# Reading the binding surface of a STAS domain

An aspartate stands at the rim of our site, a negative charge beside a largely hydrophobic patch of helices and loops. It belongs to a STAS domain-containing protein from Planctomycetales, and facing it is a helical minibinder of 93 residues.

The target: MSSADEQLKIYAVGKRTVLGFGGQEILGQTSVAEYRDHLLSLIEEHAAETVAFDLSGIAVIPSGMLGLLASLREHDVAVELFNLSDDIREVLAITRLDELLKVCDGPALAESDGEPSSGTDS

The starting binder: QKLSDKEIIELMIEVLQVLIKQAQKLIDKVPGNEKLKKIYENEKEEFKDLLEKIKNSKDAKELEKILRQFFFIYRDPNGSEWFAIFIFKLFAQ

A model of the two together, with the target as the first chain:
């Protein structure tokens, strides 16, 4: 299990895969390369066509992670972002990444999408 | 949505200014972690150097040369530097 497995929470899998960080900041504990390898593996394993990221609790996003999210578009995967802080919204607007990544309102999981993220299944 | 040479240079200046600010915010969030702090301090310094070089670029061709040279020198497994060239490619040419 890589440290990306520990930091990146899976809320739903499938053609629309929903991920998040459990409300924890992305501070570089896991390298971008580890995140990339894990994300690409998830996308392939679940034949994801869309990856949604729940950014709850994240005030700042490292530039390398912005690059990773953008690069997913090169894999023909739509990227959706939810629960952005005002600061991250401003970063996306200034960099114009909001023309490539979809900034969404509302919950990252629609009520019919959600499986309980009880990774407590343990 | 292609930008003129002047517009792409101005966009990339704004992008680097934002990235420098974000790097500083990360430095401030990891005061007890010297390894991470150094990573983000180095990133901030690298982006400052790149910013000064692109401010002196005269057209998109020169800007691209500067960005490609920067990636050659500062190849980063964390991907920070290629993000800037990715934005340039989206909106230039």
């Amino acid at each position: 299990m890589s440290s990306a497995d520990e930091q990146l929470k899976i809320y739903a899998v499938g053609k629309r895969t929903v991920l998040g960080f459990g409300g924890q900041e992305i501070l570089g504990q896991t390298s971008v390369a580890e995140y990339r390898d894990h994300l690409l593996s998830l996308i392939e394993e679940h034949a994801a066509e869309t990856v949604a990221f729940d950014l709850s609790g994240i005030a700042v996003i490292p530039s390398g992670m912005l690059g990773l999210l953008a690069s997913l578009r090169e894999h023909d995967v739509a990227v959706e972002l939810f629960n952005l802080s005002d600061d991250i919204r401003e970063v996306l607007a200034i960099t114009r990444l909001d023309e490539l990544l979809k900034v969404c309102d509302g919950p990252a999981l629609a009520e019919s999408d959600g499986e309980p993220s009880s990774g407590t299944d343990s | 949505q292609k930008l003129s040479d002047k517009e792409i240079i101005e966009l990339m200046i704004e992008v680097l200014q934002v990235l420098i600010k974000q790097a500083q915010k990360l430095i401030d969030k990891v005061p007890g972690n010297e390894k991470l702090k150094k990573i983000y301090e180095n990133e901030k310094e690298e982006f400052k150097d790149l910013l000064e070089k692109i401010k002196n670029s005269k057209d998109a061709k020169e800007l691209e040369k500067i960005l490609r040279q920067f990636f050659f020198i500062y190849r980063d497994p964390n991907g920070s530097e290629w993000f800037a060239i990715f934005i340039f490619k989206l909106f230039a040419q």

Every structure and every shift in binding here comes from computation, with nothing measured. Each round alters the binder and is compared with the working design, the best one so far.

## 1. L19→F/I87→V

We begin with L19, in the binder's first helix, which rests on target S63, and I87, in its fourth helix, which rests on target L97. Predicted binding is unchanged, so we keep the starting design. Phenylalanine still meets S63, while valine has no lasting contact. Either both changes are tolerated or their effects cancel.

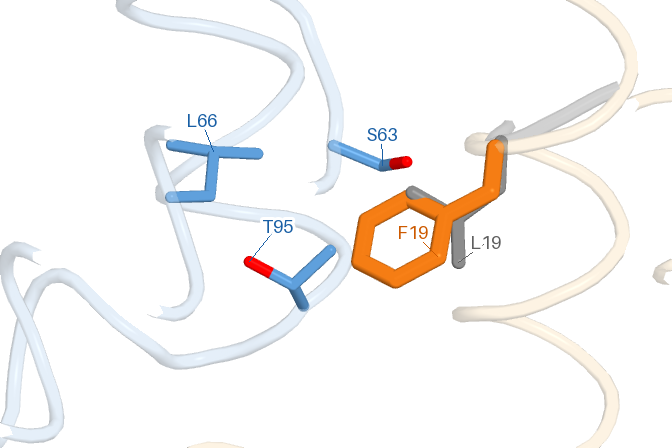
L19→F near target S63, L66 and T95, with the old side chain gray, the new one orange and target residues blue. The close-ups each come from a single predicted structure, whose polar contacts are dashed; the text counts only contacts that most of the models share.

## 2. F83→Y

Binder F83, in the fourth helix, lies against target L66, G67, T95 and L97. Adding a hydroxyl is predicted to be harmless, but brings no gain and is set aside. The binder shifts, and tyrosine only grazes target E99. Losing that packing at no cost suggests the phenylalanine contributes little overall.

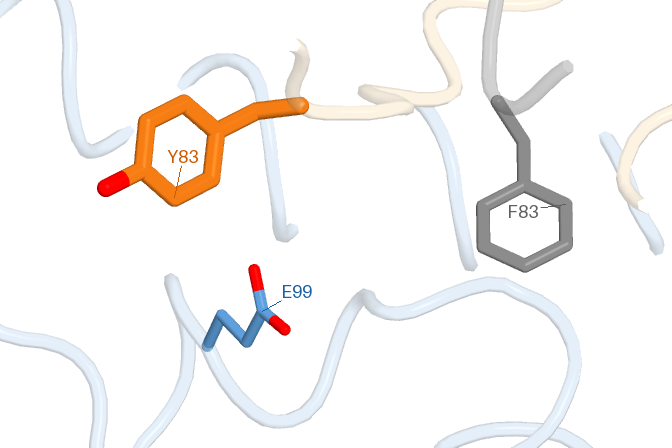
F83→Y near target E99, with the old binder laid onto the new pose.

## 3. L26→A

In the binder's first helix, L26 covers V60 and P62 of a target loop. With alanine, the design is predicted to bind worse. The methyl group reaches only V60, and the binder moves. This position probably needs enough hydrocarbon to span both loop residues.

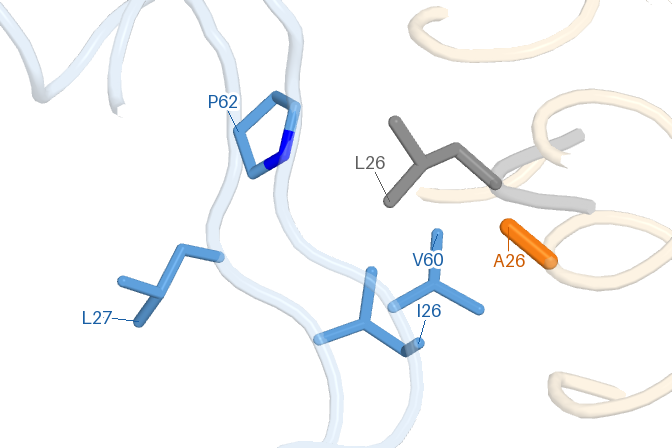
L26→A beside target I26, L27, V60 and P62.

## 4. K25→Y

Next door, binder K25 lies along target V60 and forms a salt bridge with our aspartate, target D87. Predicted binding is sharply reduced. Tyrosine hydrogen-bonds to target E25 and touches A59 and V60, but the bridge is gone, as is the one between binder K29 and target E25. The new contacts apparently cannot replace those charge pairs.

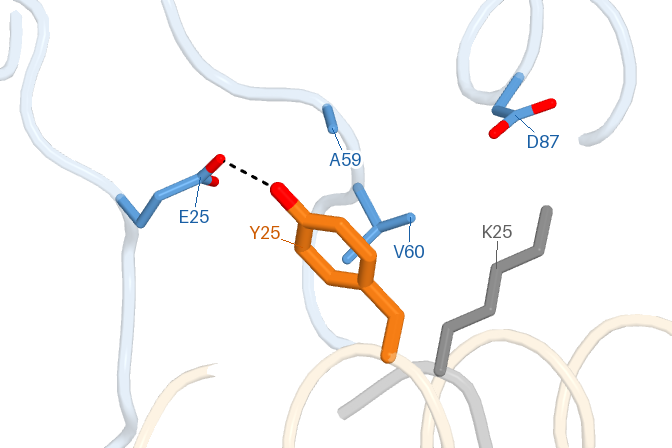
K25→Y among target E25, A59, V60 and D87.

## 5. N78→D/F83→M

Binder N78, in a loop, touches target V32, and F83 sits on target L66, G67, T95 and L97. Predicted binding stays about level, and neither change is kept. Aspartate still touches V32, and methionine retains L66 and T95. An aromatic ring seems dispensable at 83.

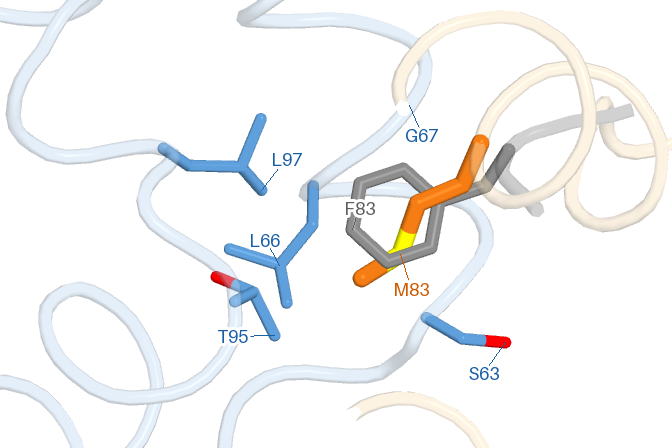
F83→M with target S63, L66, G67, T95 and L97.

## 6. L19→K

We return to binder L19, against target S63. Lysine is predicted to destabilize the complex severely. No reliable pose emerges, so we have no contacts to read. A plausible reason is the cost of burying a charge where leucine and phenylalanine both fit.

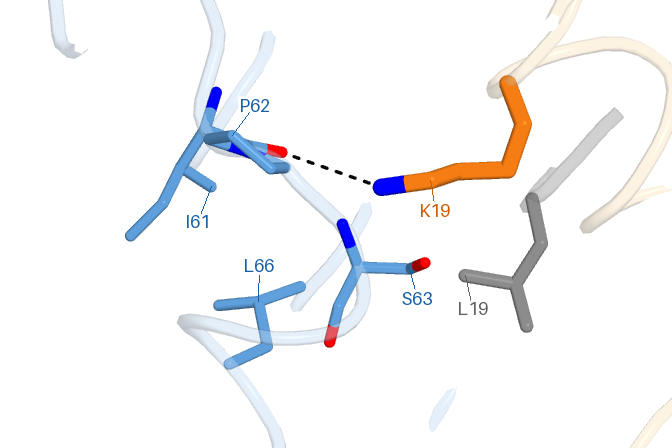
L19→K near target I61, P62, S63 and L66.

## 7. L36→W/Y40→N

In the binder's second helix, L36 touches target G28, while Y40 leans on target L27 and hydrogen-bonds to the backbone of both. This pair is predicted to be harmful. Tryptophan contacts L27 and G28, but asparagine makes no persistent contact. Losing tyrosine's reach to the backbone is a likely cause, though we cannot separate the two changes.

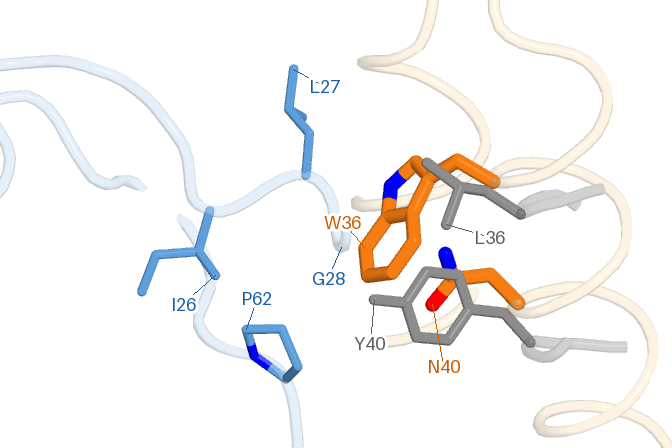
L36→W/Y40→N beside target I26, L27, G28 and P62.

## 8. L26→V/L36→I

Binder L26 spans target V60 and P62, and binder L36 meets target G28. With both replaced, predicted binding is reduced. Valine, like alanine, misses P62. Isoleucine touches target Q29 instead of G28, and binder Y40 loses its hydrogen bond to target L27. Either change could be responsible.

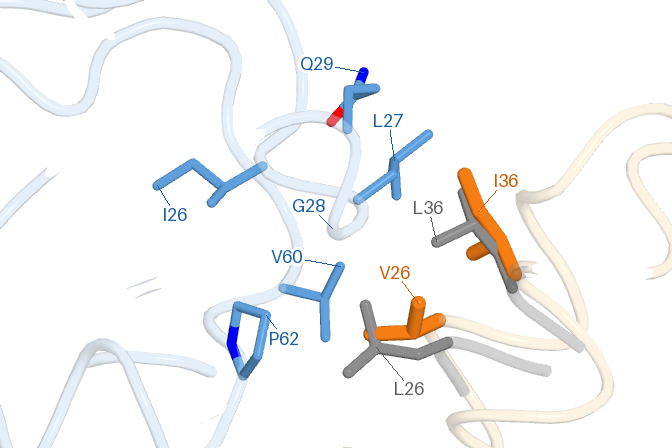
L26→V/L36→I with target I26, L27, G28, Q29, V60 and P62.

## 9. F91→T

Near the binder's C terminus, F91 rests on target R96 and E99. Threonine is predicted to be harmless, without earning a place in the working design. It holds no steady contact, so this ring's packing at the edge of the site appears to matter little.

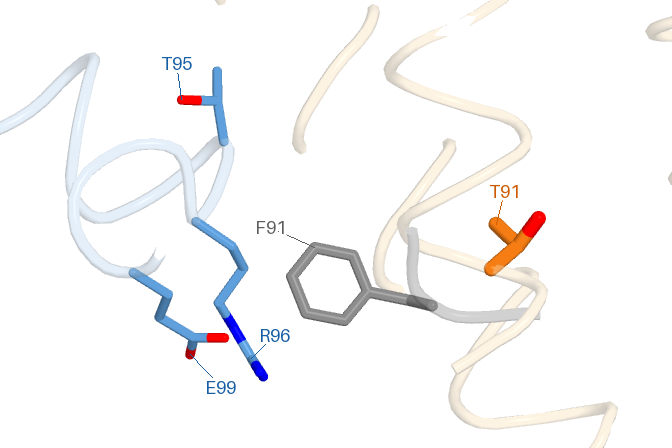
F91→T near target T95, R96 and E99.

## 10. E14→D/K25→E

Binder E14, in the first helix, just brushes target I94, while K25 pairs with target D87. The new design is predicted to bind much worse. Aspartate at 14 still only brushes I94, but glutamate at 25 brings a negative charge close to D87, and the pose shifts. Repulsion is the likely explanation, although both changes come together.

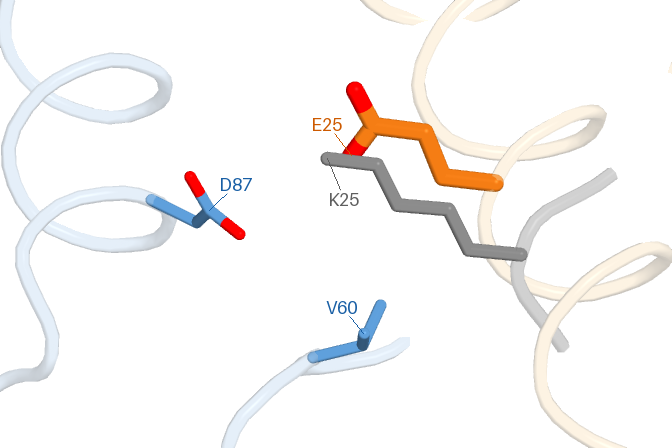
K25→E beside target V60 and D87.

## 11. F83→L

Again we take binder F83, on target L66, G67, T95 and L97. Leucine is predicted to stabilize the complex, and this becomes the working design. It settles against target S63 and L66. Nearby, binder F86 picks up target L97, and binder I87 moves from L97 to T95. The smaller, branched side chain may let the whole helix seat more comfortably.

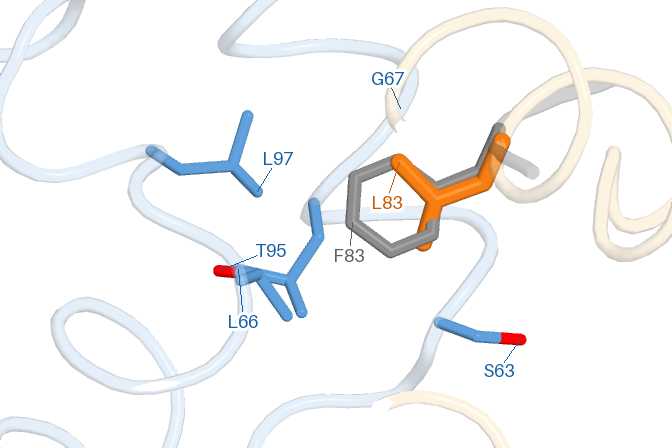
F83→L among target S63, L66, G67, T95 and L97.

## 12. Q22→T/I87→V

In this working design, Q22 in the binder's first helix hydrogen-bonds to target D87 and touches V91, while binder I87 rests on target T95. Shortening both is predicted to be harmful. Threonine gives up the hydrogen bond and only skims the target, and valine trades T95 for L97. Either loss might explain the result.

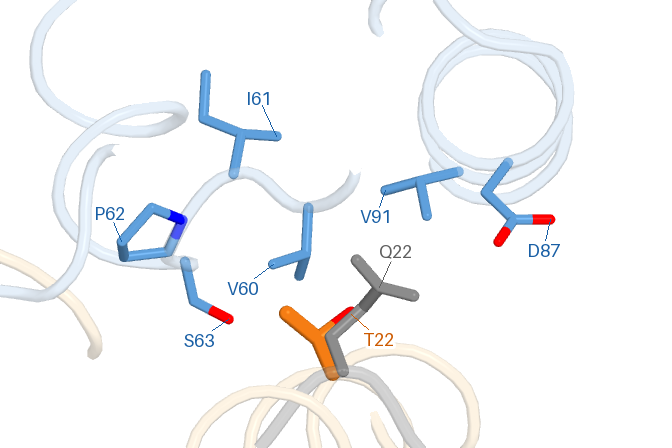
Q22→T near target V60, I61, P62, S63, D87 and V91.

## 13. V15→N/K25→R

Binder V15, in the first helix, sits on target I94 and T95, and K25 bridges to target D87. Predicted binding is greatly reduced. Arginine preserves both the bridge and the V60 contact, whereas asparagine keeps only T95. A polar group may suit this hydrophobic spot poorly, but arginine's bulkier tip could also contribute.

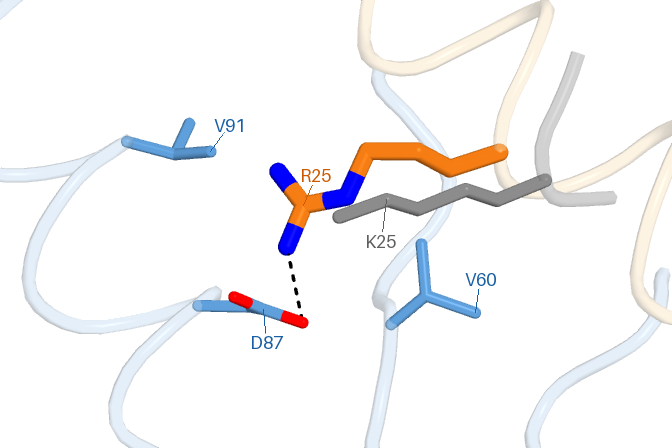
K25→R with target V60, D87 and V91.

## 14. L3→Y/Q22→T

Binder L3, in the N-terminal loop, hardly reaches target R96, and Q22 contacts target D87 and V91. Predicted binding is improved, and we carry both changes forward. Tyrosine only brushes R96, and threonine only skims target V60, I61 and V91, so the contacts do not explain the gain. Glutamine's hydrogen bond is evidently expendable here, which turns suspicion toward I87→V in round 12.

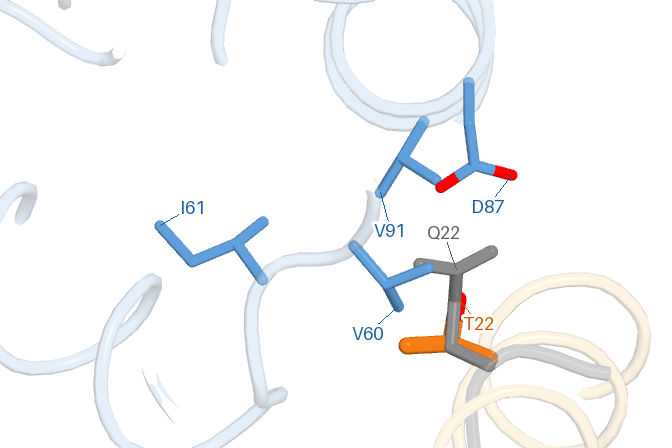
Q22→T beside target V60, I61, D87 and V91.

## 15. K2→R/L83→Y

Binder K2, in that same loop, forms a salt bridge with target E99, and L83 nestles against target S63 and L66. This version is predicted to bind worse. Arginine keeps the bridge, but tyrosine finds no stable contact, and binder I87 loses target T95. Tyrosine probably forfeits the fit that leucine brought.

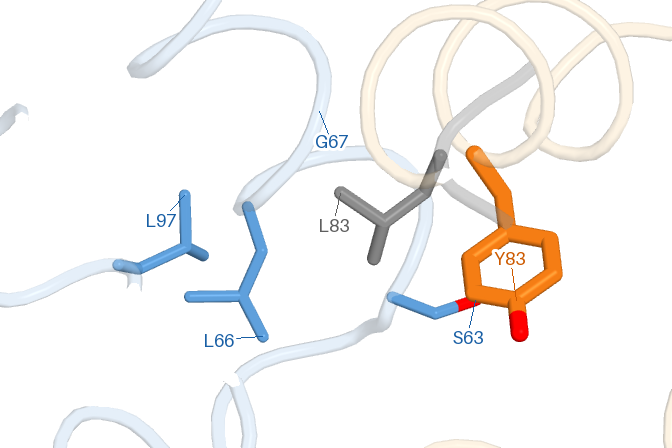
L83→Y near target S63, L66, G67 and L97.

## 16. L26→I/I87→V

Binder L26 covers target V60 and P62, and binder I87 rests on target T95. Together, these changes are predicted to destabilize the complex. Isoleucine holds both loop contacts and adds target L27, while valine merely grazes T95 and L97. The shorter residue at 87 looks the likelier cause.

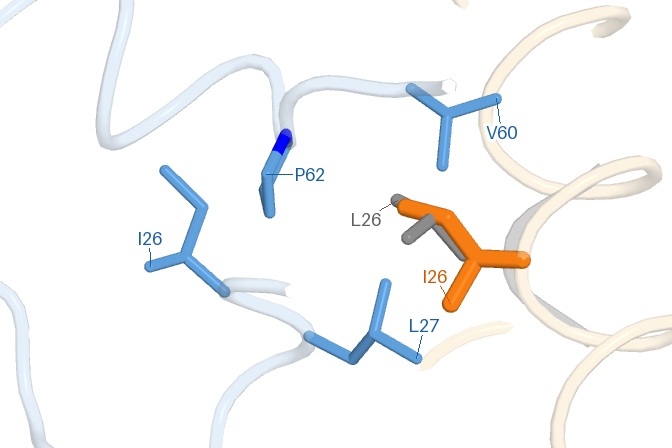
L26→I among target I26, L27, V60 and P62.

## 17. L26→I

Now binder L26, over target V60 and P62, changes alone. Predicted binding is essentially unchanged, and leucine stays. Isoleucine again touches target L27, V60 and P62, so it seems large enough for the job. That points to I87→V as the cause of the loss in round 16.

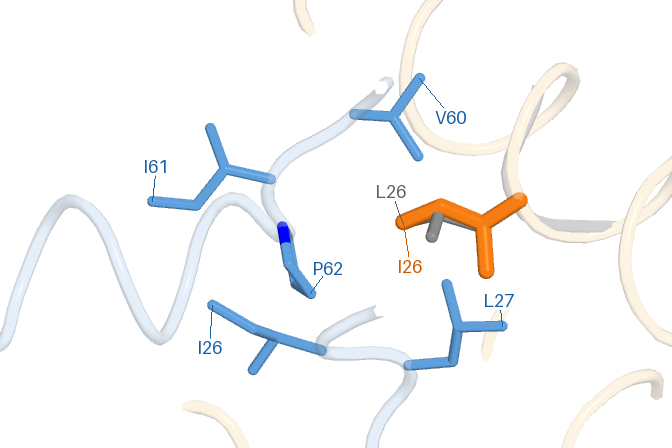
L26→I with target I26, L27, V60, I61 and P62.

## 18. L83→Y/I87→V

In the binder's fourth helix, L83 meets target S63 and L66, and I87 meets target T95. Replacing both is predicted to be very harmful. Neither new side chain keeps a steady contact, the binder shifts, and binder W82 and F86 lose some of their packing. The two changes probably unseat this helix together.

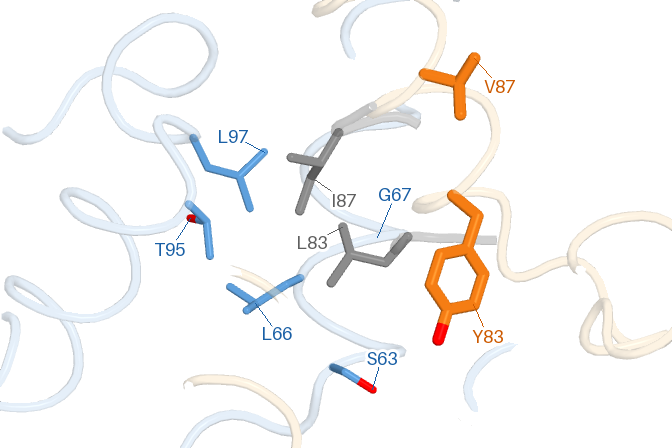
L83→Y/I87→V near target S63, L66, G67, T95 and L97.

## What this target wants

The best design comes from round 14 and carries L3→Y/Q22→T/F83→L. It is predicted to bind much better than the start, with a confidently modelled interface.

Its sequence: QKYSDKEIIELMIEVLQVLIKTAQKLIDKVPGNEKLKKIYENEKEEFKDLLEKIKNSKDAKELEKILRQFFFIYRDPNGSEWLAIFIFKLFAQ

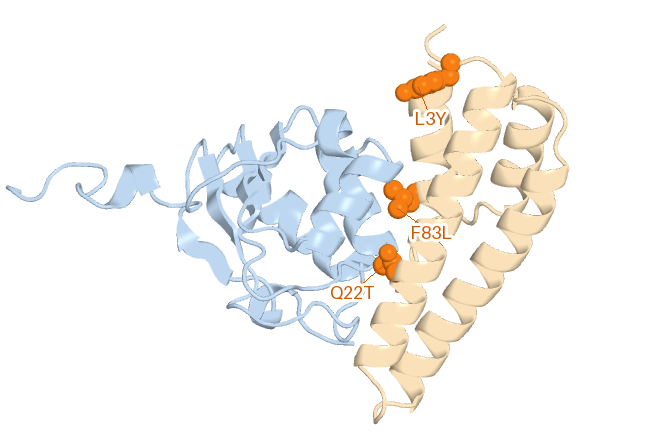
The final complex, with the target pale blue, the binder pale orange and side chains that differ from the start as orange spheres.

Along the binder's first helix, the predictions favor lysine at 25, facing target D87, and leucine or isoleucine at 26, spanning target V60 and P62. They favor hydrophobic residues at 19 and, less certainly, at 15. In the second helix, L36 and Y40 are best left against the target's L27–G28 loop. Binder K2 and K29 pair with target E99 and E25 in the model, though their importance is untested.

In the fourth helix, the predictions favor leucine at 83, against target S63 and L66, with isoleucine at 87 reaching target T95. Binder W82 and F86 pack alongside, while the ring at 91 appears optional. Tyrosine at 3 and threonine at 22 help as a pair, for reasons that remain unclear.

The predictions argue against lysine at 19, tyrosine or a negative charge at 25, short side chains at 26 and aromatic rings at 83. Once leucine occupies 83, they also argue against valine at 87.